# Mutating a minibinder against an Acinetobacter ankyrin repeat protein

The target is an ankyrin repeat domain-containing protein from Acinetobacter.

Target sequence: MHDASAHGRPILLEYLVNKGADINERGGVLGGNALNEAVKNQHIDIINYLLDLNIEMIIEEPEYNPLFTAIYVGNLTIVKILIFRGIDYKISYTGDYMNNMDAEAFALERREKQIASYLNSLKHKD

Starting binder sequence: SREEKEEKLKKELEKFVKKVLKGEATEEDALKIVELLVEVGPEYQALAKDLAIVAGAGFSKEASLKVIKAIAKRLGVFEEIEEIIKNN

Backbone model:
């Protein structure tokens, strides 16, 4: 499919980009960026569109990290896309609900066995 | 004028919030709001991006109302919008 509008292409985001908007600015009240929202809603065509525009893959906070969001929603396909596109899957977080938790550990906590297995396989390559 | 643009934005936001509450909002409806936000001033640009994200994600009621309320607050019509939300 070459026409993104037929598959949920973000017509409004294209409009804003054409008007000079910076897609890497984080949102006003939503907190993250467009990639985080697209992953929450599992819109693969929009995810690929945004990544083709070099949208930032936020890794500073686990709440807005698209890899952690993909694990949360349980979508292995999106996990694979993000890793293929170069997201740092080895970063870990420590906070109120996380203790040195990387993506594999988060997948295990979420009981996402296929995702955890995939992430584990990547660590053997390293 | 800025005041004319703000009044048009207020009117279209009131129509839009009603459509969101009924589950009838479309990307075309959101585009009208996005265009007005961009026209009013640069301080609305982040909210225009938020609305574009919400529309692309299928108009989740919670996310849509969060953005609508933020626009209303910036525009000085928060209580008018809250009244519409209460009554629908």
């Amino acid at each position: 499919m070459h026409d993104a509008s037929a598959h949920g292409r973000p017509i409004l985001l294209e409009y804003l980009v054409n008007k000079g908007a910076d897609i890497n600015e984080r949102g006003g009240v939503l907190g993250g960026n467009a990639l985080n929202e697209a992953v929450k809603n599992q819109h693969i065509d929009i995810i690929n569109y945004l990544l083709d525009l070099n949208i930032e893959m936020i890794i500073e906070e686990p709440e807005y990290n698209p890899l952690f969001t993909a694990i949360y929603v349980g979508n292995l396909t999106i996990v694979k896309i993000l890793i293929f596109r170069g997201i740092d899957y080895k970063i870990s977080y420590t906070g109120d609900y996380m203790n040195n938790m990387d993506a594999e550990a988060f997948a295990l906590e979420r009981r996402e066995k296929q995702i955890a297995s995939y992430l584990n396989s990547l660590k053997h390559k390293d | 004028s800025r005041e004319e643009k703000e009044e048009k934005l207020k009117k279209e936001l009131e129509k839009f919030v009603k459509k969101v509450l009924k589950g009838e909002a479309t990307e075309e409806d959101a585009l009208k709001i996005v265009e007005l936000l961009v026209e009013v001033g640069p301080e609305y640009q982040a909210l225009a991006k938020d609305l574009a994200i919400v529309a692309g994600a299928g108009f989740s009621k919670e996310a849509s109302l969060k953005v609508i309320k933020a626009i209303a607050k910036r525009l000085g019509v928060f209580e008018e919008i809250e009244e519409i939300i209460k009554n629908n």

All structures and changes in binding here come from prediction, not measurement.

## Round 1: glycine 56 to leucine

The binder's Gly56, in helix 3, only brushes the target's His43 and Ile46. In the prediction, putting leucine here greatly weakens binding, so the starting design remains the incumbent, the best design so far.

The variant cannot be placed reliably on the target, so no contacts explain the loss. This particular design may have trouble accommodating the extra bulk.

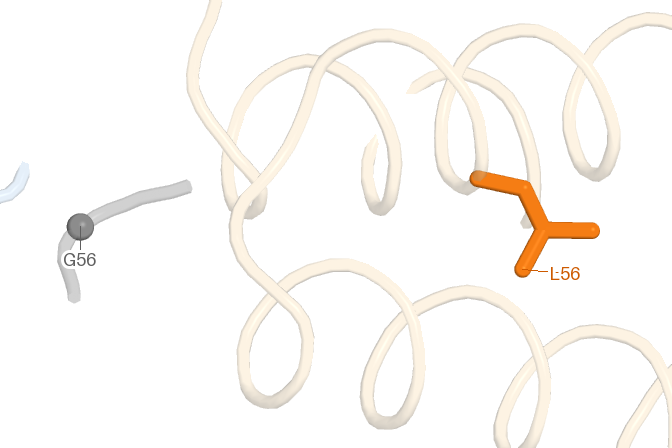
Glycine 56 (gray) to leucine (orange), overlaid on the earlier design's pose, with no target residue (blue in close-ups) near enough to draw. These views use one predicted model apiece and draw its polar contacts as dashes; some don't hold up in repeat predictions, and the text doesn't count them.

## Round 2: glutamate 27 to glutamine

Glu27, in binder helix 2, lightly touches the target from Arg9 through Leu12. Predicted binding under this mutation is preserved, and the incumbent stays.

Gln27 makes similarly faint contact with the target's Met1, Arg9, Ile11 and Leu12. Glutamine keeps the shape but drops the charge, which suggests that a negative charge is dispensable here.

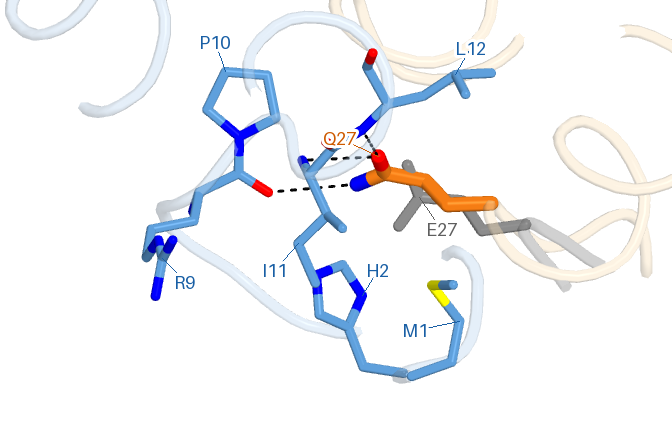
Glutamate 27 to glutamine, with target residues including Arg9, Ile11 and Leu12.

## Round 3: alanine 46 to leucine

Ala46, in binder helix 3, grazes Gly28 in a target loop. Leucine versus the incumbent is a tie in predicted binding, so alanine is retained.

Leu46 reaches the target's Glu25 and Arg26 as well as Gly28, but only just. A larger hydrophobic group probably earns little by skimming a polar loop.

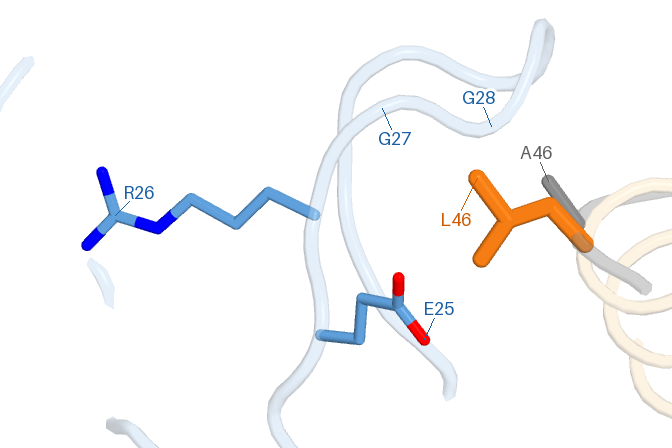
Alanine 46 to leucine, beside target residues Glu25 through Gly28.

## Round 4: glutamine 45 to arginine

Gln45, also in binder helix 3, has no consistent partner on the target. After the mutation to arginine, the binder is predicted to hold on about as tightly as the incumbent, which keeps its place.

Arg45 finds no lasting contact either, so its added length and positive charge apparently go unused.

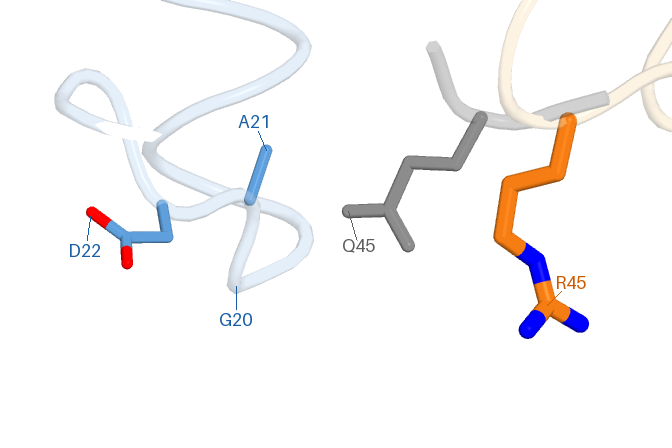
Glutamine 45 to arginine, with the target's Gly20, Ala21 and Asp22.

## Round 5: aspartate 50 to histidine

Asp50, in binder helix 3, rests against the target's Gly27, Gly28 and Leu30 and hydrogen-bonds to the backbone of Gly28 and Val29. Of the incumbent and the histidine variant, the better predicted binder is the incumbent, by a wide margin.

No dependable binding arrangement emerges for the variant. A compact carboxylate is well suited to accepting hydrogen bonds from a loop's backbone NH groups, and a bulkier, mostly neutral ring probably cannot reproduce that fit.

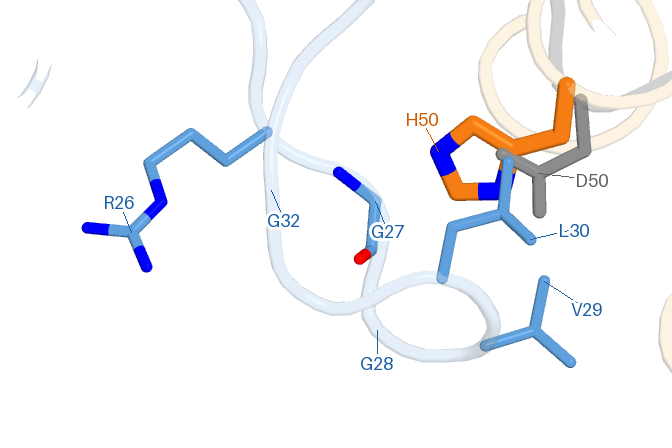
Aspartate 50 to histidine, at the target loop containing Gly28, Val29 and Leu30.

## Round 6: valine 67 to phenylalanine

Val67, in binder helix 4, sits against the target's Leu30. Introducing phenylalanine is expected to make binding weaker, so valine stays.

The variant's position on the target is uncertain. Both side chains are hydrophobic, so the likelier problem is size or shape: the ring may not fit where valine meets the loop.

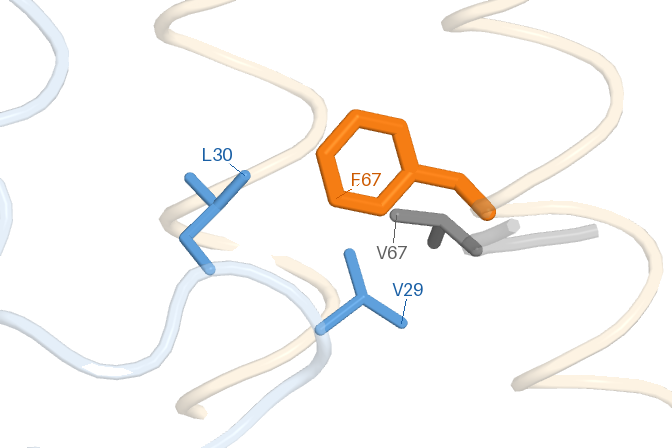
Valine 67 to phenylalanine, with the target's Val29 and Leu30.

## Round 7: alanine 63 to leucine

Ala63, in binder helix 4, makes no persistent contact with the target. As modelled, leucine at this position strengthens binding, and the variant becomes the incumbent.

Leu63 itself only brushes the target's Leu30. Elsewhere, binder Val34 now meets target Leu12, binder Ala48 meets target Leu16, and binder Asp50 gains a hydrogen bond to the backbone of target Leu30. Binder Lys49 loses its bond to the backbone of target Asp22. The benefit may therefore be largely indirect, with leucine adjusting how the helices settle onto the target.

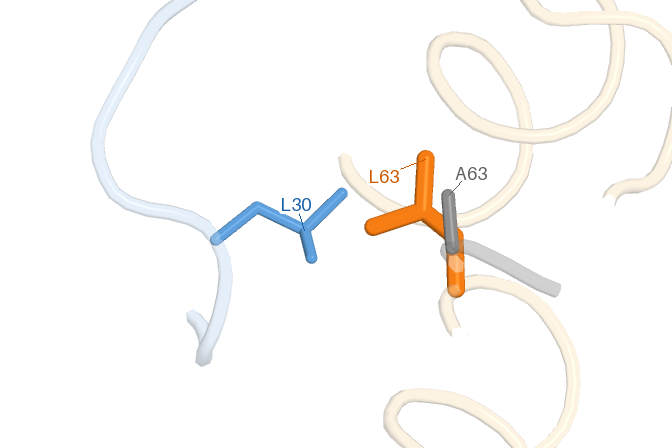
Alanine 63 to leucine, with the target's Leu30.

## Round 8: valine 67 to methionine

With Leu63 carried forward, the binder's Val67 still leans on target Leu30. Computed binding with methionine in its place is impaired, and the mutation is dropped.

Met67 lies against target Val29 instead, while the binder's Leu47 loses its own contact with Val29. The longer chain seems to displace a neighbor. Together with the phenylalanine result, this points to a site that prefers a compact side chain.

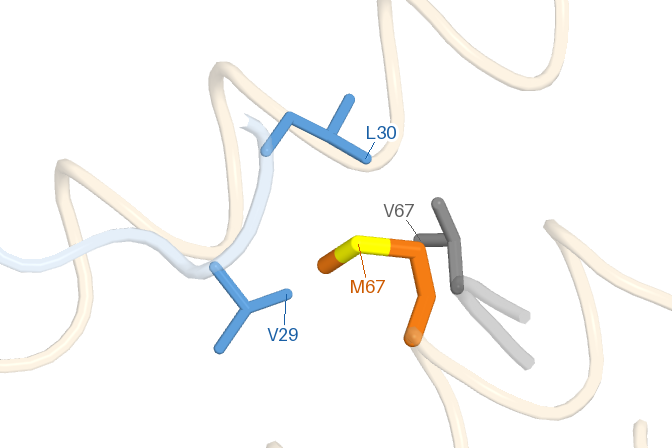
Valine 67 to methionine, with the target's Val29 and Leu30.

## Round 9: glycine 56 to isoleucine

In the incumbent, the binder's Gly56 makes glancing contact with target Asn41 and His43. Isoleucine versus the incumbent gives a large predicted advantage to the incumbent, so glycine stays.

There is no trustworthy bound structure to interpret. Isoleucine branches right beside the backbone, which may be awkward where this helix approaches the target, but that is conjecture.

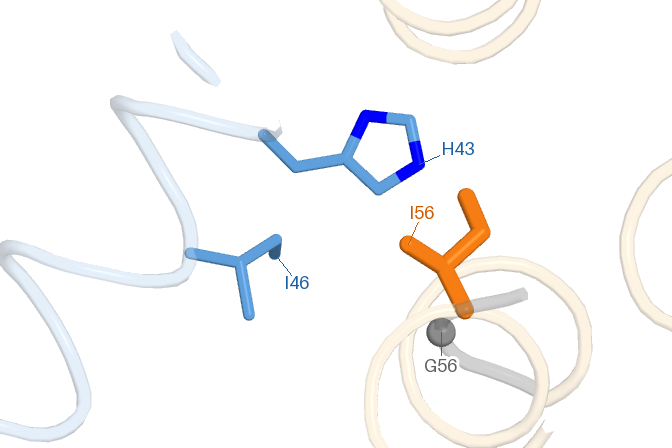
Glycine 56 to isoleucine, with the target's His43 and Ile46.

## Round 10: glutamate 27 to arginine

The binder's Glu27 skims the target's Gly8, Arg9, Ile11 and Leu12. After the mutation to arginine, the binder is predicted to hold on more loosely than the incumbent, and glutamate is kept.

The variant has no well-defined placement. Since neutral glutamine is tolerated, losing the negative charge is an unlikely cause. Added bulk or repulsion from target Arg9 is more plausible.

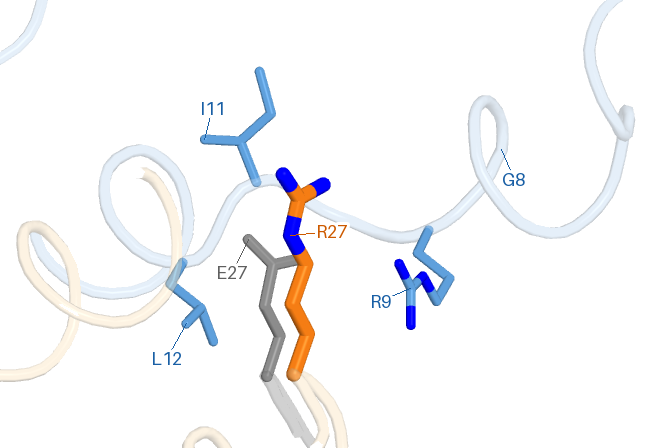
Glutamate 27 to arginine, with the target's Gly8, Arg9, Ile11 and Leu12.

## Round 11: leucine 31 to tyrosine

Leu31, in binder helix 2, presses against Tyr15 on a target helix. Between the incumbent and the tyrosine variant, the better binder in the prediction is the incumbent.

Tyr31 contacts both Leu12 and Tyr15 of the target, but the binder's Glu35 loses its packing against Tyr15. The rigid ring may disturb the fit of the neighboring helical turn, so touching more of the target need not help.

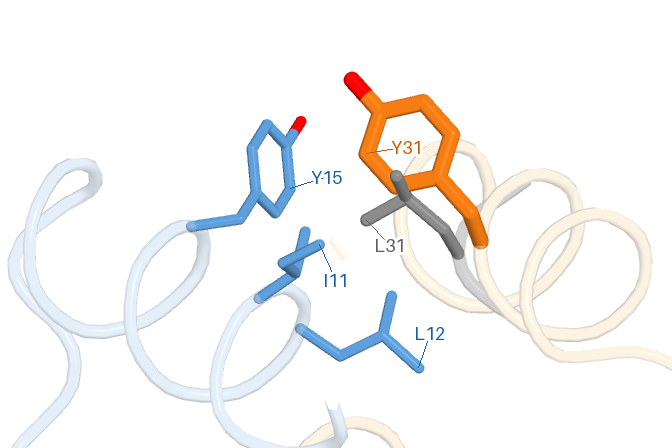
Leucine 31 to tyrosine, with the target's Ile11, Leu12 and Tyr15.

## Round 12: aspartate 50 to methionine

The binder's Asp50 now nestles against target Gly28 and Leu30 and hydrogen-bonds to the backbone of Val29 and Leu30. Swapping in methionine is expected to make binding far weaker, so the incumbent stands.

No reliable complex is obtained. Methionine is flexible but a poor hydrogen-bond partner, which supports the idea that the loop needs aspartate's polar contacts.

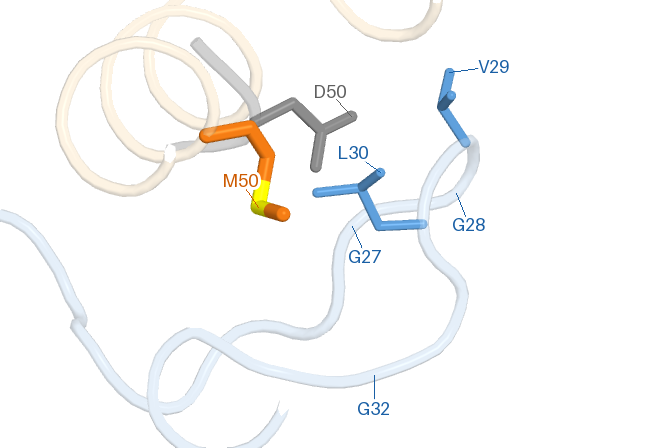
Aspartate 50 to methionine, with target residues Gly27 through Leu30 and Gly32.

## Round 13: aspartate 50 to tyrosine

This mutation replaces the same binder aspartate, with its bonds to the backbone of target Val29 and Leu30. According to the computation, tyrosine here sharply weakens binding, and Asp50 stays.

Again the binder has no convincing position. Tyrosine can hydrogen-bond, but its hydroxyl probably lies much too far out. Three quite different replacements all fare badly, suggesting that the loop wants a short acceptor.

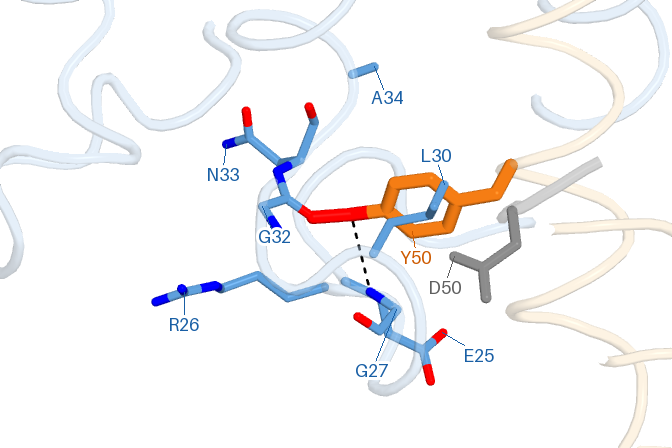
Aspartate 50 to tyrosine, with target residues including Gly27, Leu30, Asn33 and Ala34.

## Round 14: lysine 49 to isoleucine

Lys49, in binder helix 3, hydrogen-bonds to the backbone of target Glu25. Predicted binding with isoleucine is improved, and Ile49 joins Leu63 in the new incumbent.

Ile49 packs against the target's Ile23, and the binder's Gln45 gains contact with target Ala21. A hydrogen bond from a flexible lysine competes with water and is often worth little, so trading it for hydrophobic contact is plausibly a net gain.

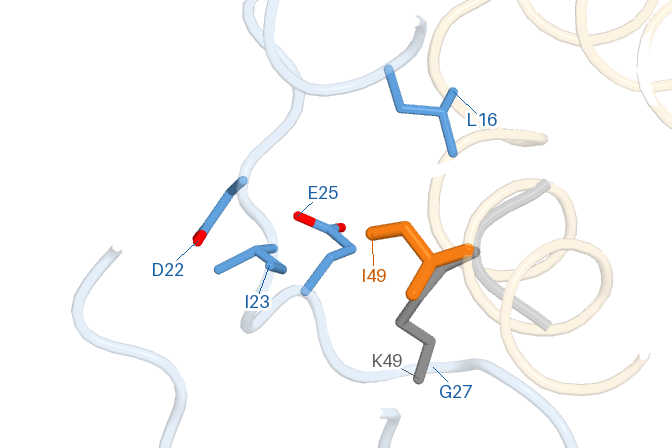
Lysine 49 to isoleucine, with target residues including Leu16, Ile23 and Glu25.

## Round 15: glycine 56 to leucine

In the binder carrying Ile49 and Leu63, Gly56 just grazes target Asn41. Leucine versus the incumbent gives the predicted advantage to the variant, which takes over.

Leu56 fits against the target's Ala34, Glu37 and Ile46, and its backbone hydrogen-bonds to Asn41. It probably covers surface that glycine leaves bare, and leucine also favors a helix more than glycine does.

The identical mutation is strongly unfavorable in round 1. The two parent designs differ only at positions 49 and 63, so one or both of those mutations may seat helix 3 in a way that admits leucine. Round 9 cannot tell us which, because it uses isoleucine.

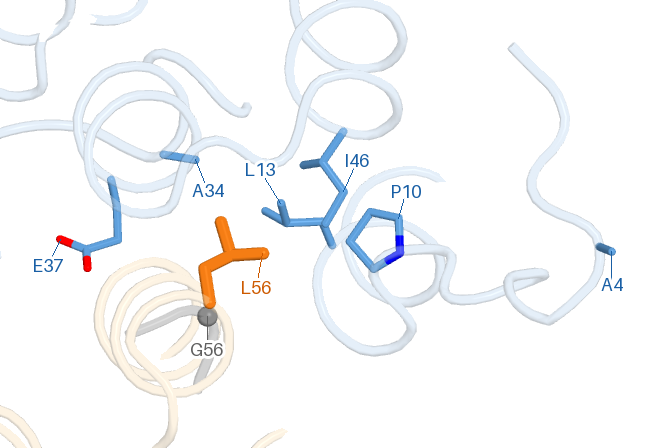
Glycine 56 to leucine, with target residues including Leu13, Ala34, Glu37 and Ile46.

## Round 16: valine 38 to alanine

Val38, in binder helix 2, has only marginal contact with target Tyr15 and Leu16. After it is trimmed to alanine, the modelled binder grips more loosely than the incumbent, so valine is retained.

Ala38 has no stable contact with the target, although binder Glu27 gains a hydrogen bond to the backbone of target Ile11. Valine may shield the edge of the hydrophobic patch or support the binder's own packing. The contacts alone do not settle it.

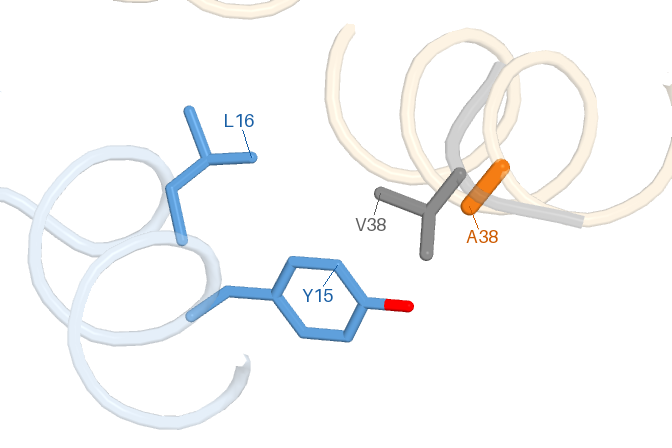
Valine 38 to alanine, with the target's Tyr15 and Leu16.

## The final design and what the target wants

The best design is the round 15 variant, which combines alanine 63 to leucine, lysine 49 to isoleucine and glycine 56 to leucine. It is predicted to bind far better than the starting design, and its interface is modelled with confidence.

Final sequence: SREEKEEKLKKELEKFVKKVLKGEATEEDALKIVELLVEVGPEYQALAIDLAIVALAGFSKELSLKVIKAIAKRLGVFEEIEEIIKNN

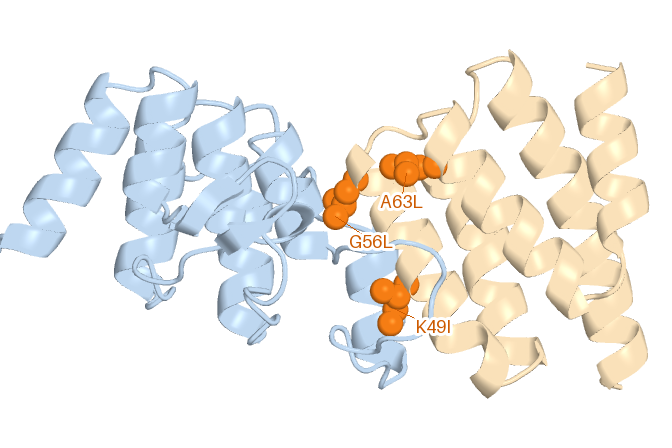
The whole final complex, with the target pale blue, the binder pale orange, and the binder's Ile49, Leu56 and Leu63 side chains as orange spheres.

The predictions favor a close fit around the target loop from Gly27 to Leu30. The binder's Asp50 supplies a short hydrogen-bond acceptor for that backbone, and its Lys66 also bonds to the backbone of target Val29. Binder Leu47 and Ala70 pack against Val29, while a compact Val67 meets target Leu30.

They also favor aliphatic side chains on the neighboring surfaces. Binder Leu31, Val34, Ala48 and Ala52 cover the target helix bearing Leu12, Leu13, Tyr15 and Leu16, with binder Val38 worth keeping at the edge. Binder Ile49 meets target Ile23, and binder Ile53 and Leu56 cover target Ala34 and Glu37. Leu63 in the binder appears to help indirectly, and Leu56 is favored only in the design that already has both Ile49 and Leu63. For positions never mutated, these roles rest on modelled contacts alone.

In the binder, the predictions argue against replacing Asp50, enlarging Val67, shrinking Val38, or using tyrosine at 31, arginine at 27 or, in the one design tested, isoleucine at 56. Glutamine at 27, arginine at 45 and leucine at 46 bring no clear predicted benefit.